# A nanobody interface with Frondihabitans immunity protein 8

The target is immunity protein 8 of a polymorphic toxin system, from an unclassified Frondihabitans.

Target sequence: MTSQWTVQRFFDEIVPSAVLPAIATLLTPSERASVRIRIVDWEGADVSGETPIGENELMLEVTVLGEACGQYLFAPESVEEFERRFYNGLQDFISESTFGWGQLRGPVLPLSLDES

Starting nanobody sequence: QVQLVESGGGLAKPGGSLRLSCVATGTGFTIYIAGWYRQAPGKDRELVAEIDTDGTTNYADSVKGRFTISRDDAKNAVYLQMSDLKSEDTAVYYCNILLIVRSPSRPPVDAYWGQGTRVTVSS

Here is the predicted structure of the unmutated complex.
């Protein structure tokens, strides 16, 4: 039995444990100082904190220096699966961004294991 | 609306100390990452120190060992203890706080800047 995530619970629990560490690892301080994090619906609109993630197609949107990357939120995805996917997605976004073009930032994840 | 209020700047002599404070006003928010930046005349704004949610800190090489960042989440405050001040530390100091505001209409996590507090180190 899995607890249902709301948008507010995601911000309370998952952002600090998965999103912020990736941001701290992959972005420079100046880039971090520009960050905005939203959860939006299919049309790009902000949603209320009470919105259930599993019942809606929602996107986590991270904006850095005015450029945005989005990652869909999947209902059965575990926190550990999301953490890995988010880290990799942010890494890819940076390499394609104006501010980080062509850079492969952060550690290669040879030791980023689930048991850690 | 969240506002950051900085204080503690002023005039110091070389070798002196100052303590900067940054208080986020309002309720219903959580501080994620906070930091202090500085900007000397004619230069770009640069990181001085930052502290994340779990208390992990990062310092610019130029201040390491002399400055200490800390946070007090109960007071929504971030501090910079500056010791062994040098003329090169003269700048306007800004706090930056990444926080989330809990609201029915949300959103989101945003970064907020303070207005700046001036630090002058001179004999």
């Amino acid at each position: 039995m899995t607890s249902q995530w709301t948008v507010q619970r995601f911000f309370d629990e998952i952002v600090p444990s998965a999103v912020l560490p990736a941001i701290a690892t992959l972005l420079t301080p100046s880039e971090r100082a520009s960050v905005r994090i939203r959860i939006v619906d299919w049309e790009g609109a902000d949603v209320s904190g009470e919105t259930p993630i599993g019942e809606n197609e929602l996107m986590l949107e991270v904006t850095v220096l005015g450029e945005a990357c989005g990652q869909y939120l999947f209902a059965p995805e575990s926190v550990e699966e999301f953490e890995r996917r988010f880290y990799n997605g942010l890494q890819d976004f940076i390499s394609e961004s104006t501010f980080g073009w062509g850079q492969l930032r952060g550690p290669v994840l040879p030791l980023s294991l689930d048991e850690s | 609306q969240v506002q950051l209020v900085e204080s503690g700047g002023g005039l110091a002599k070389p070798g002196g100390s100052l303590r900067l404070s940054c208080v986020a006003t309002g309720t219903g928010f959580t501080i994620y990452i906070a930091g202090w930046y500085r900007q000397a005349p004619g230069k770009d704004r640069e990181l001085v120190a930052e502290i994340d949610t779990d208390g992990t800190t990062n310092y610019a090489d130029s201040v390491k060992g002399r400055f200490t960042i800390s946070r007090d989440d109960a007071k929504n405050a971030v501090y910079l203890q500056m010791s062994d001040l040098k003329s090169e530390d003269t700048a306007v100091y800004y706090c930056n706080i990444l926080l989330i505001v809990r609201s029915p209409s949300r959103p989101p996590v945003d970064a907020y800047w303070g207005q700046g507090t001036r630090v002058t180190v001179s004999s």

The site on the target comprises a strand from Val35 to Arg38, a short preceding helix that carries Pro29, Arg32 and Ala33, and a hydrophobic helical patch at Phe11, Val15 and Leu20. The nanobody's CDR3 pairs with the strand through backbone hydrogen bonds and shares the patch with CDR1, while CDR2 and the framework meet the short helix. Residues are numbered sequentially along each chain, not by an antibody scheme.

Every structure and every judgment of binding here comes from computation rather than experiment. Each round mutates the template, the best design so far, and is compared with it.

## CDR3 along the target strand

Round 1 combines V109R and A111G in CDR3. Val109 lies against target Phe11 and Ile37, Ala111 lies against Ala33, and their backbones hydrogen-bond to Ile37 and Val35, respectively. The pair is predicted to destabilize the complex greatly, and no reliable binding geometry emerges. A charge in a hydrophobic patch and a more flexible paired backbone are both plausible causes, which this round cannot separate.

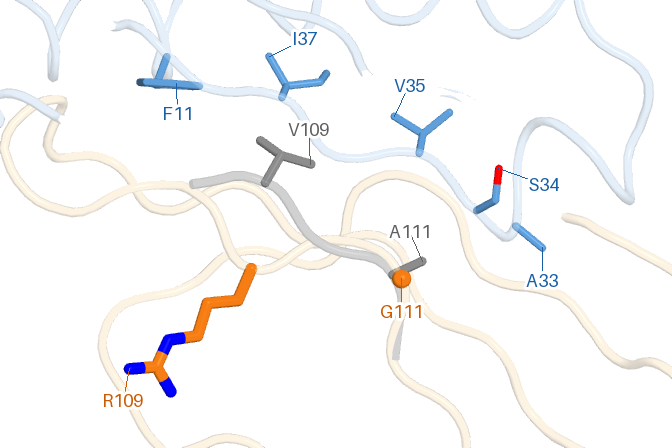
V109R and A111G are overlaid on the template's pose, with old side chains in gray, new ones in orange, and target Phe11, Ala33, Val35 and Ile37 in blue. Dashes in these pictures mark polar contacts in a single prediction; some don't hold up in repeat predictions, and the text doesn't count them.

Round 2 makes V109T alone, replacing the same valine beside target Phe11 and Ile37. The calculation disfavors it and leaves the nanobody's placement uncertain. Threonine has nearly the shape of valine but exchanges a methyl for a hydroxyl, which suggests that this position needs a nonpolar side chain.

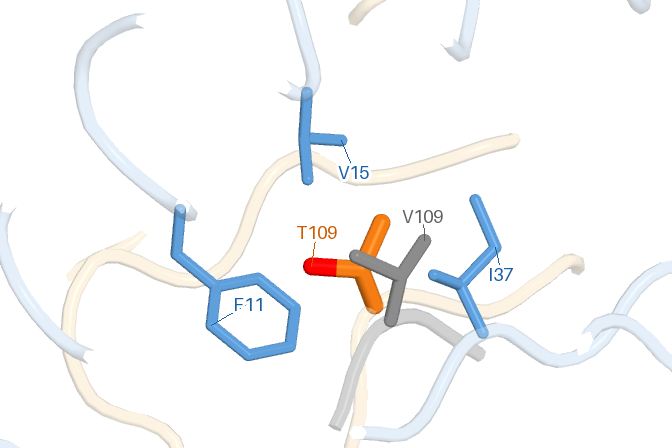
V109T is shown with target Phe11, Val15 and Ile37.

In round 3, N96W and A111Y replace two CDR3 residues that both rest on target Ala33. The modelled interface deteriorates sharply, and new contacts cannot be assigned with confidence. There is probably too little room for one or both aromatic rings where the chains approach so closely.

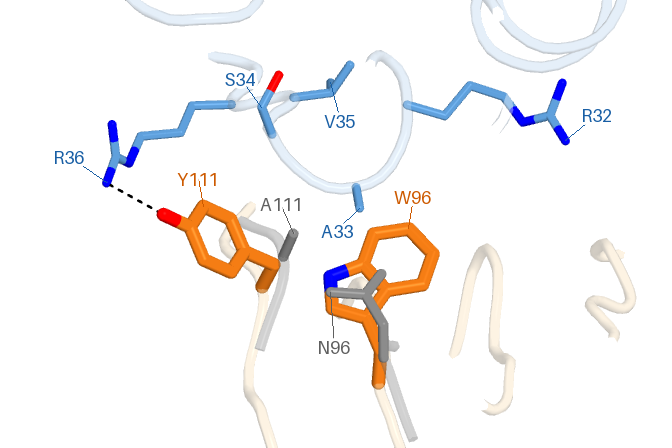
N96W and A111Y appear beside the target segment from Arg32 to Arg36.

Round 4 pairs Y32I in CDR1 with A111I. Tyr32 hydrogen-bonds to the backbone of target Phe11 and covers Val15 and Leu20, while Ala111 adjoins Ala33 and Val35. By the model, this variant is far less likely to bind, and it has no dependable pose. The lost tyrosine contacts, crowding by a branched residue at position 111, or both may be responsible.

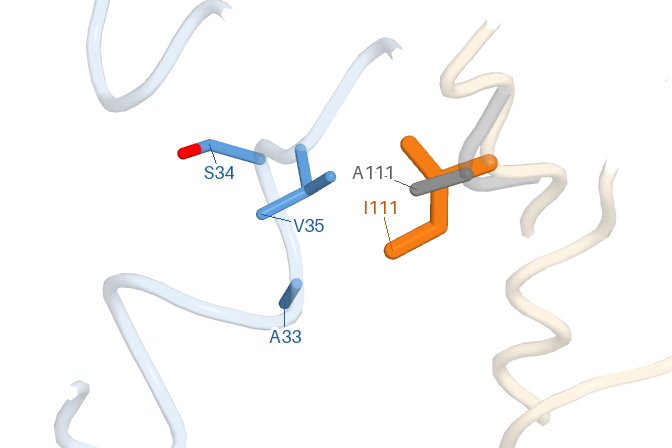
A111I is overlaid on the template's pose near target Ala33, Ser34 and Val35.

Round 5 introduces S105G and D110A in CDR3. Ser105 has no persistent contact with the target, whereas Asp110 forms a salt bridge with target Arg36. The pair is predicted to stabilize the complex and becomes the template. Gly105 likewise lacks a steady partner, and Ala110 only grazes target Val35 and Arg36, so the contacts do not explain the gain. Either mutation might ease the loop into its bound shape, and the salt bridge is evidently dispensable in this combination.

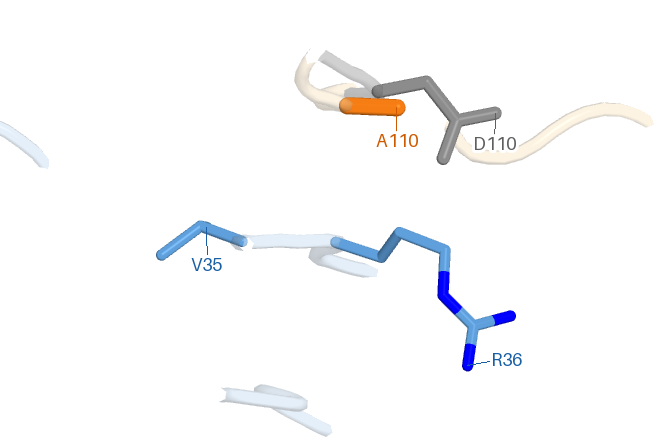
D110A is shown with target Val35 and Arg36.

## Around the short helix

Round 6 tests L98R, at a CDR3 leucine that sits against target Val35. The calculation strongly disfavors the mutation and yields no trustworthy arrangement of the chains. The likely cost is burying a long, charged side chain where leucine provides a hydrophobic contact.

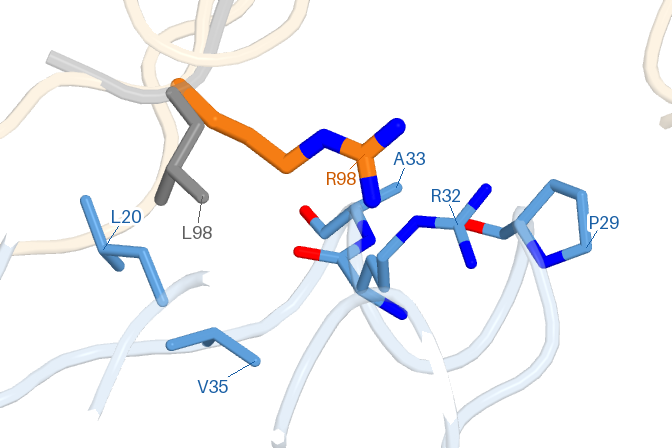
L98R is overlaid on the template's pose among target Leu20, Pro29, Arg32, Ala33 and Val35.

Round 7 makes E50W in CDR2, where Glu50 touches target Pro29 and forms a salt bridge with Arg32. Binding becomes much less likely by the model, with no well-defined pose. Tryptophan both removes the charge pairing and adds bulk, and either change could disrupt the fit against the helix.

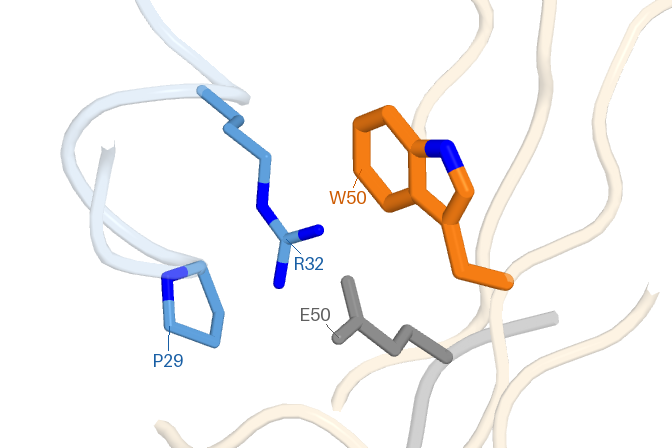
E50W appears with target Pro29 and Arg32.

Round 8 makes the single mutation A111S. In the current template, Ala111 contacts target Ala33 and Ser34 and pairs its backbone with Val35. The modelled interface deteriorates severely. Ser111 nevertheless keeps the backbone pairing and the Ala33 contact, and it adds a hydrogen bond to the backbone of target Arg32. That bond may fail to repay the cost of taking a hydroxyl out of water and fitting it into a tight space.

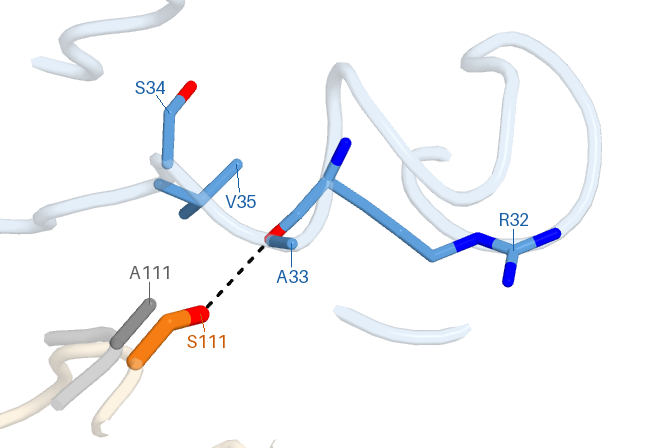
A111S is shown against target Arg32, Ala33, Ser34 and Val35.

## The CDR3 tip and its neighbors

In round 9, R102N replaces a CDR3 arginine that forms a salt bridge with target Asp12. The prediction is essentially unchanged, and the template keeps Arg102. Asn102 makes only a glancing contact with target Gln8. The salt bridge seems to contribute little, as is common for charge pairs exposed to water.

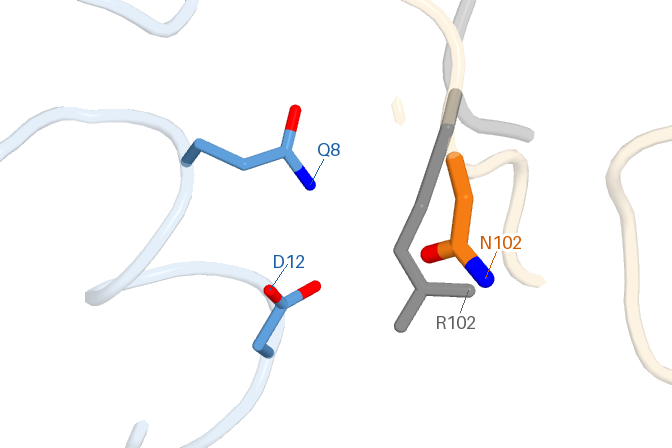
R102N is shown with target Gln8 and Asp12.

Round 10 tests P107Y, at a CDR3 proline that has no consistent target contact in the template. The calculation strongly favors this mutation, and it is carried forward. Tyr107 lies against target Arg36 and Arg38, whose long side chains and flat charged groups suit an aromatic ring. The added packing, perhaps helped by releasing the proline's backbone constraint, appears to outweigh a new approach of like charges between nanobody Arg106 and target Arg38.

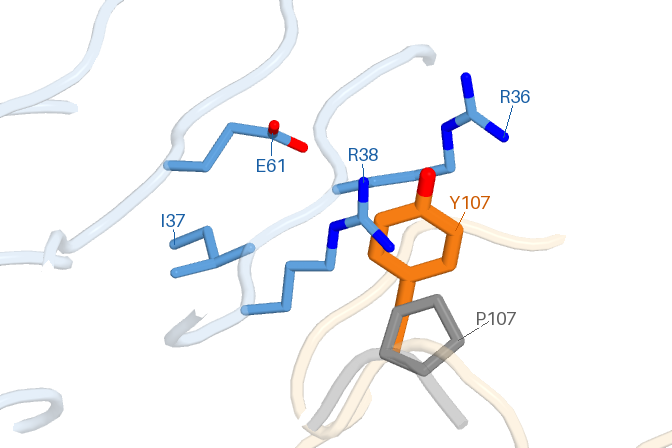
P107Y appears with target Arg36, Ile37, Arg38 and Glu61.

## CDR1 and the strand-pairing segment

Round 11 makes I33L in CDR1, where Ile33 only brushes target Ala24 and Arg32. The mutation is predicted to destabilize the complex. Leu33 actually makes fuller contact with Arg32, so the contacts alone do not account for the loss. The beta-branched isoleucine may better support the nanobody's local structure.

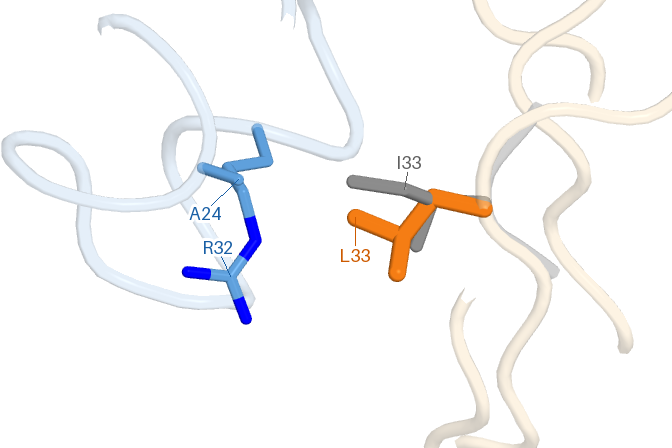
I33L is shown with target Ala24 and Arg32.

Round 12 introduces A111M at the alanine that meets target Ala33, Ser34 and Val35. The variant is far less likely to bind, by the model, and cannot be placed reliably. Methionine is nonpolar and flexible, so this result and that of A111S together suggest a space that takes little more than a methyl group.

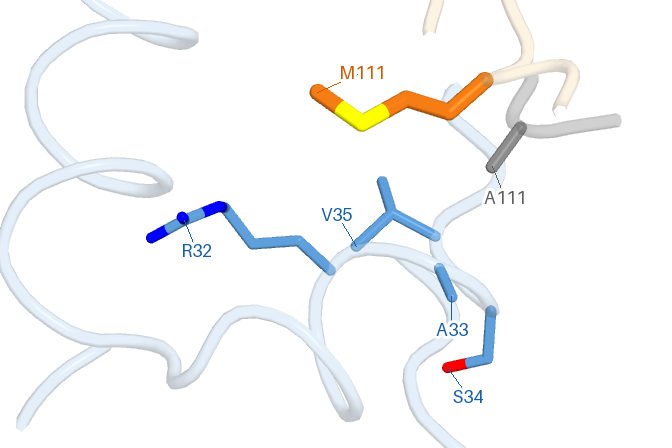
A111M appears beside the target segment from Arg32 to Val35.

Round 13 combines P108G and V109R. Pro108 contacts target Phe11 and Arg38, and Val109 contacts Phe11 and Ile37 while pairing with the Ile37 backbone. A large destabilization is predicted, with no credible pose. Glycine may loosen the loop, and arginine again brings charge to a position where even threonine is disfavored, although V109R is not tested by itself.

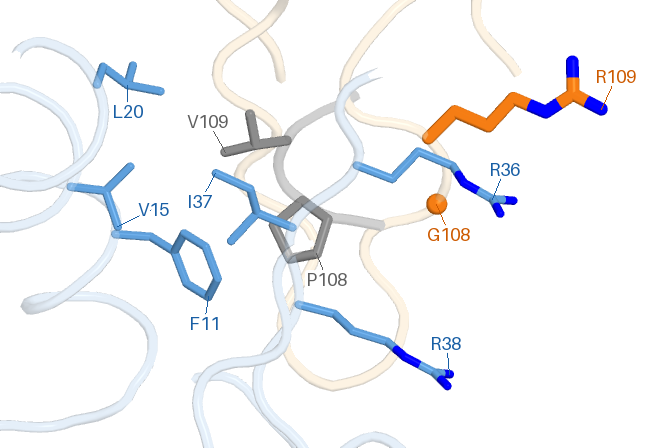
P108G and V109R are overlaid on the template's pose near target Phe11, Val15, Leu20, Ile37 and Arg38.

## The surface around target Arg38 and the helices

Round 14 makes Y32I and Y107I. In this template, Tyr32 rests on target Leu20, and Tyr107 on Arg36 and Arg38. The modelled interface deteriorates. Ile32 still reaches Leu20, but Ile107 retains only Arg36. Nanobody Ile100 also shifts from target Leu20 to Phe11, and nanobody Arg106 is no longer near Arg38. Reduced coverage of the target arginines is a plausible cause, but Y32I may contribute as well.

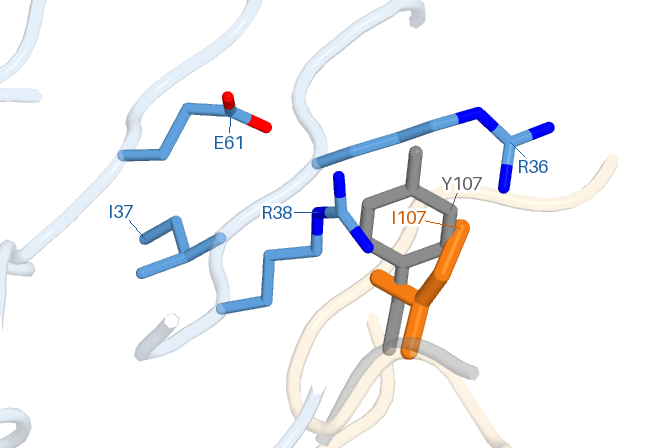
Y107I is shown with target Arg36, Ile37, Arg38 and Glu61.

Round 15 pairs N96D with R106S. Asn96 touches target Ala33 and hydrogen-bonds to its backbone, while Arg106 lies near the like-charged target Arg38. The pair is heavily disfavored by the calculation. Asp96 stays against Ala33 but loses the hydrogen bond, and Ser106 skims target Arg38 and Asp46. Aspartate cannot donate a hydrogen bond as asparagine does, which may outweigh any relief of repulsion, though neither mutation is isolated.

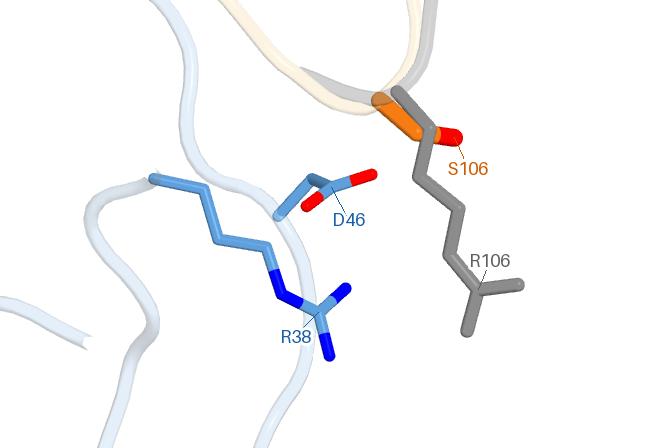
R106S appears with target Arg38 and Asp46.

Round 16 tests P108F, at the CDR3 proline that touches target Phe11 and Arg38. The modelled interface improves, and the variant becomes the template. Phe108 lies against Arg38, while Tyr107 leaves the two target arginines to contact Val7 and hydrogen-bond to Gln8. Nanobody Arg106 moves away from Arg38, and Ile33 settles against target Arg32. The gain probably reflects a rearranged loop in which one ring covers the strand and the other reaches the first helix.

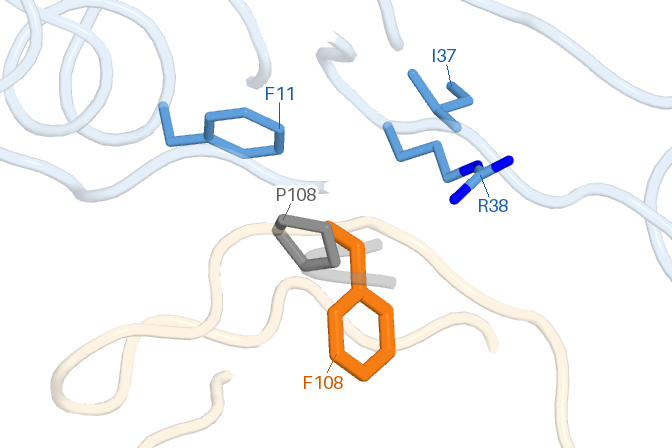
P108F is shown with target Phe11, Ile37 and Arg38.

Round 17 combines I33P in CDR1 with G105E in CDR3. Ile33 now contacts target Arg32, and Gly105 has no stable partner. The model rates this variant much less likely to bind. Pro33 loses the Arg32 contact, and Glu105 lightly touches target Val47 and Ser48. Nanobody Tyr107 disengages from target Val7 and Gln8, and Val109 from Leu20, while nanobody Ile100 gains target Val15 and Pro16, and Arg106 gains Asp46. Proline may distort CDR1, or replacing the glycine may reshape CDR3.

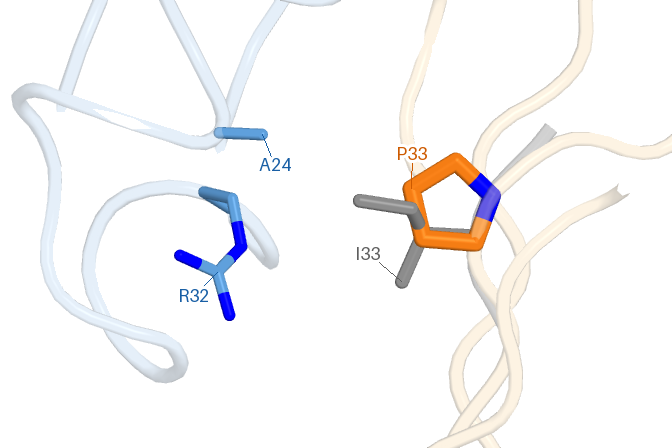
I33P appears with target Ala24 and Arg32.

## The complete interface

The best design is the template from round 16, which carries S105G, P107Y, P108F and D110A. The calculation strongly favors it over the starting nanobody and predicts its interface with confidence.

Final nanobody sequence: QVQLVESGGGLAKPGGSLRLSCVATGTGFTIYIAGWYRQAPGKDRELVAEIDTDGTTNYADSVKGRFTISRDDAKNAVYLQMSDLKSEDTAVYYCNILLIVRSPGRYFVAAYWGQGTRVTVSS

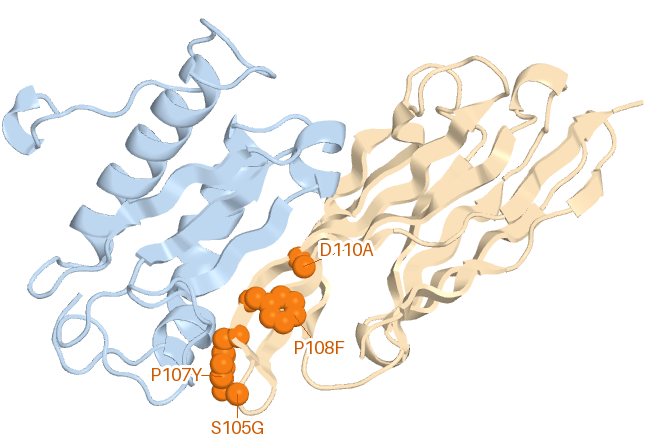
The whole final complex is shown with the target in pale blue, the nanobody in pale orange, and side chains that differ from the start as orange spheres.

The predictions favor a binder that pairs its backbone with target Val35 and Ile37, using alanine at position 111 and a nonpolar valine at 109. Around this core they favor hydrophobic Leu98 against target Val35, acidic Glu50 opposite Arg32, and isoleucine over leucine at position 33. A hydrogen-bond donor at 96, facing target Ala33, also appears useful, although that evidence comes from paired mutations. Nanobody Tyr32 and Ile100 cover target Leu20, and framework Tyr37, Leu47 and Trp113 hold the short helix, but their individual contributions are untested.

The clearest predicted gains come from aromatic residues in place of the CDR3 prolines. In the final model, Tyr107 meets target Val7, Gln8, Phe11 and Gly49, and Phe108 covers Arg38. Salt bridges to target Asp12 and Arg36 appear optional. The predictions argue against anything larger than alanine at binder position 111, polarity at 109, arginine at 98 and tryptophan at 50.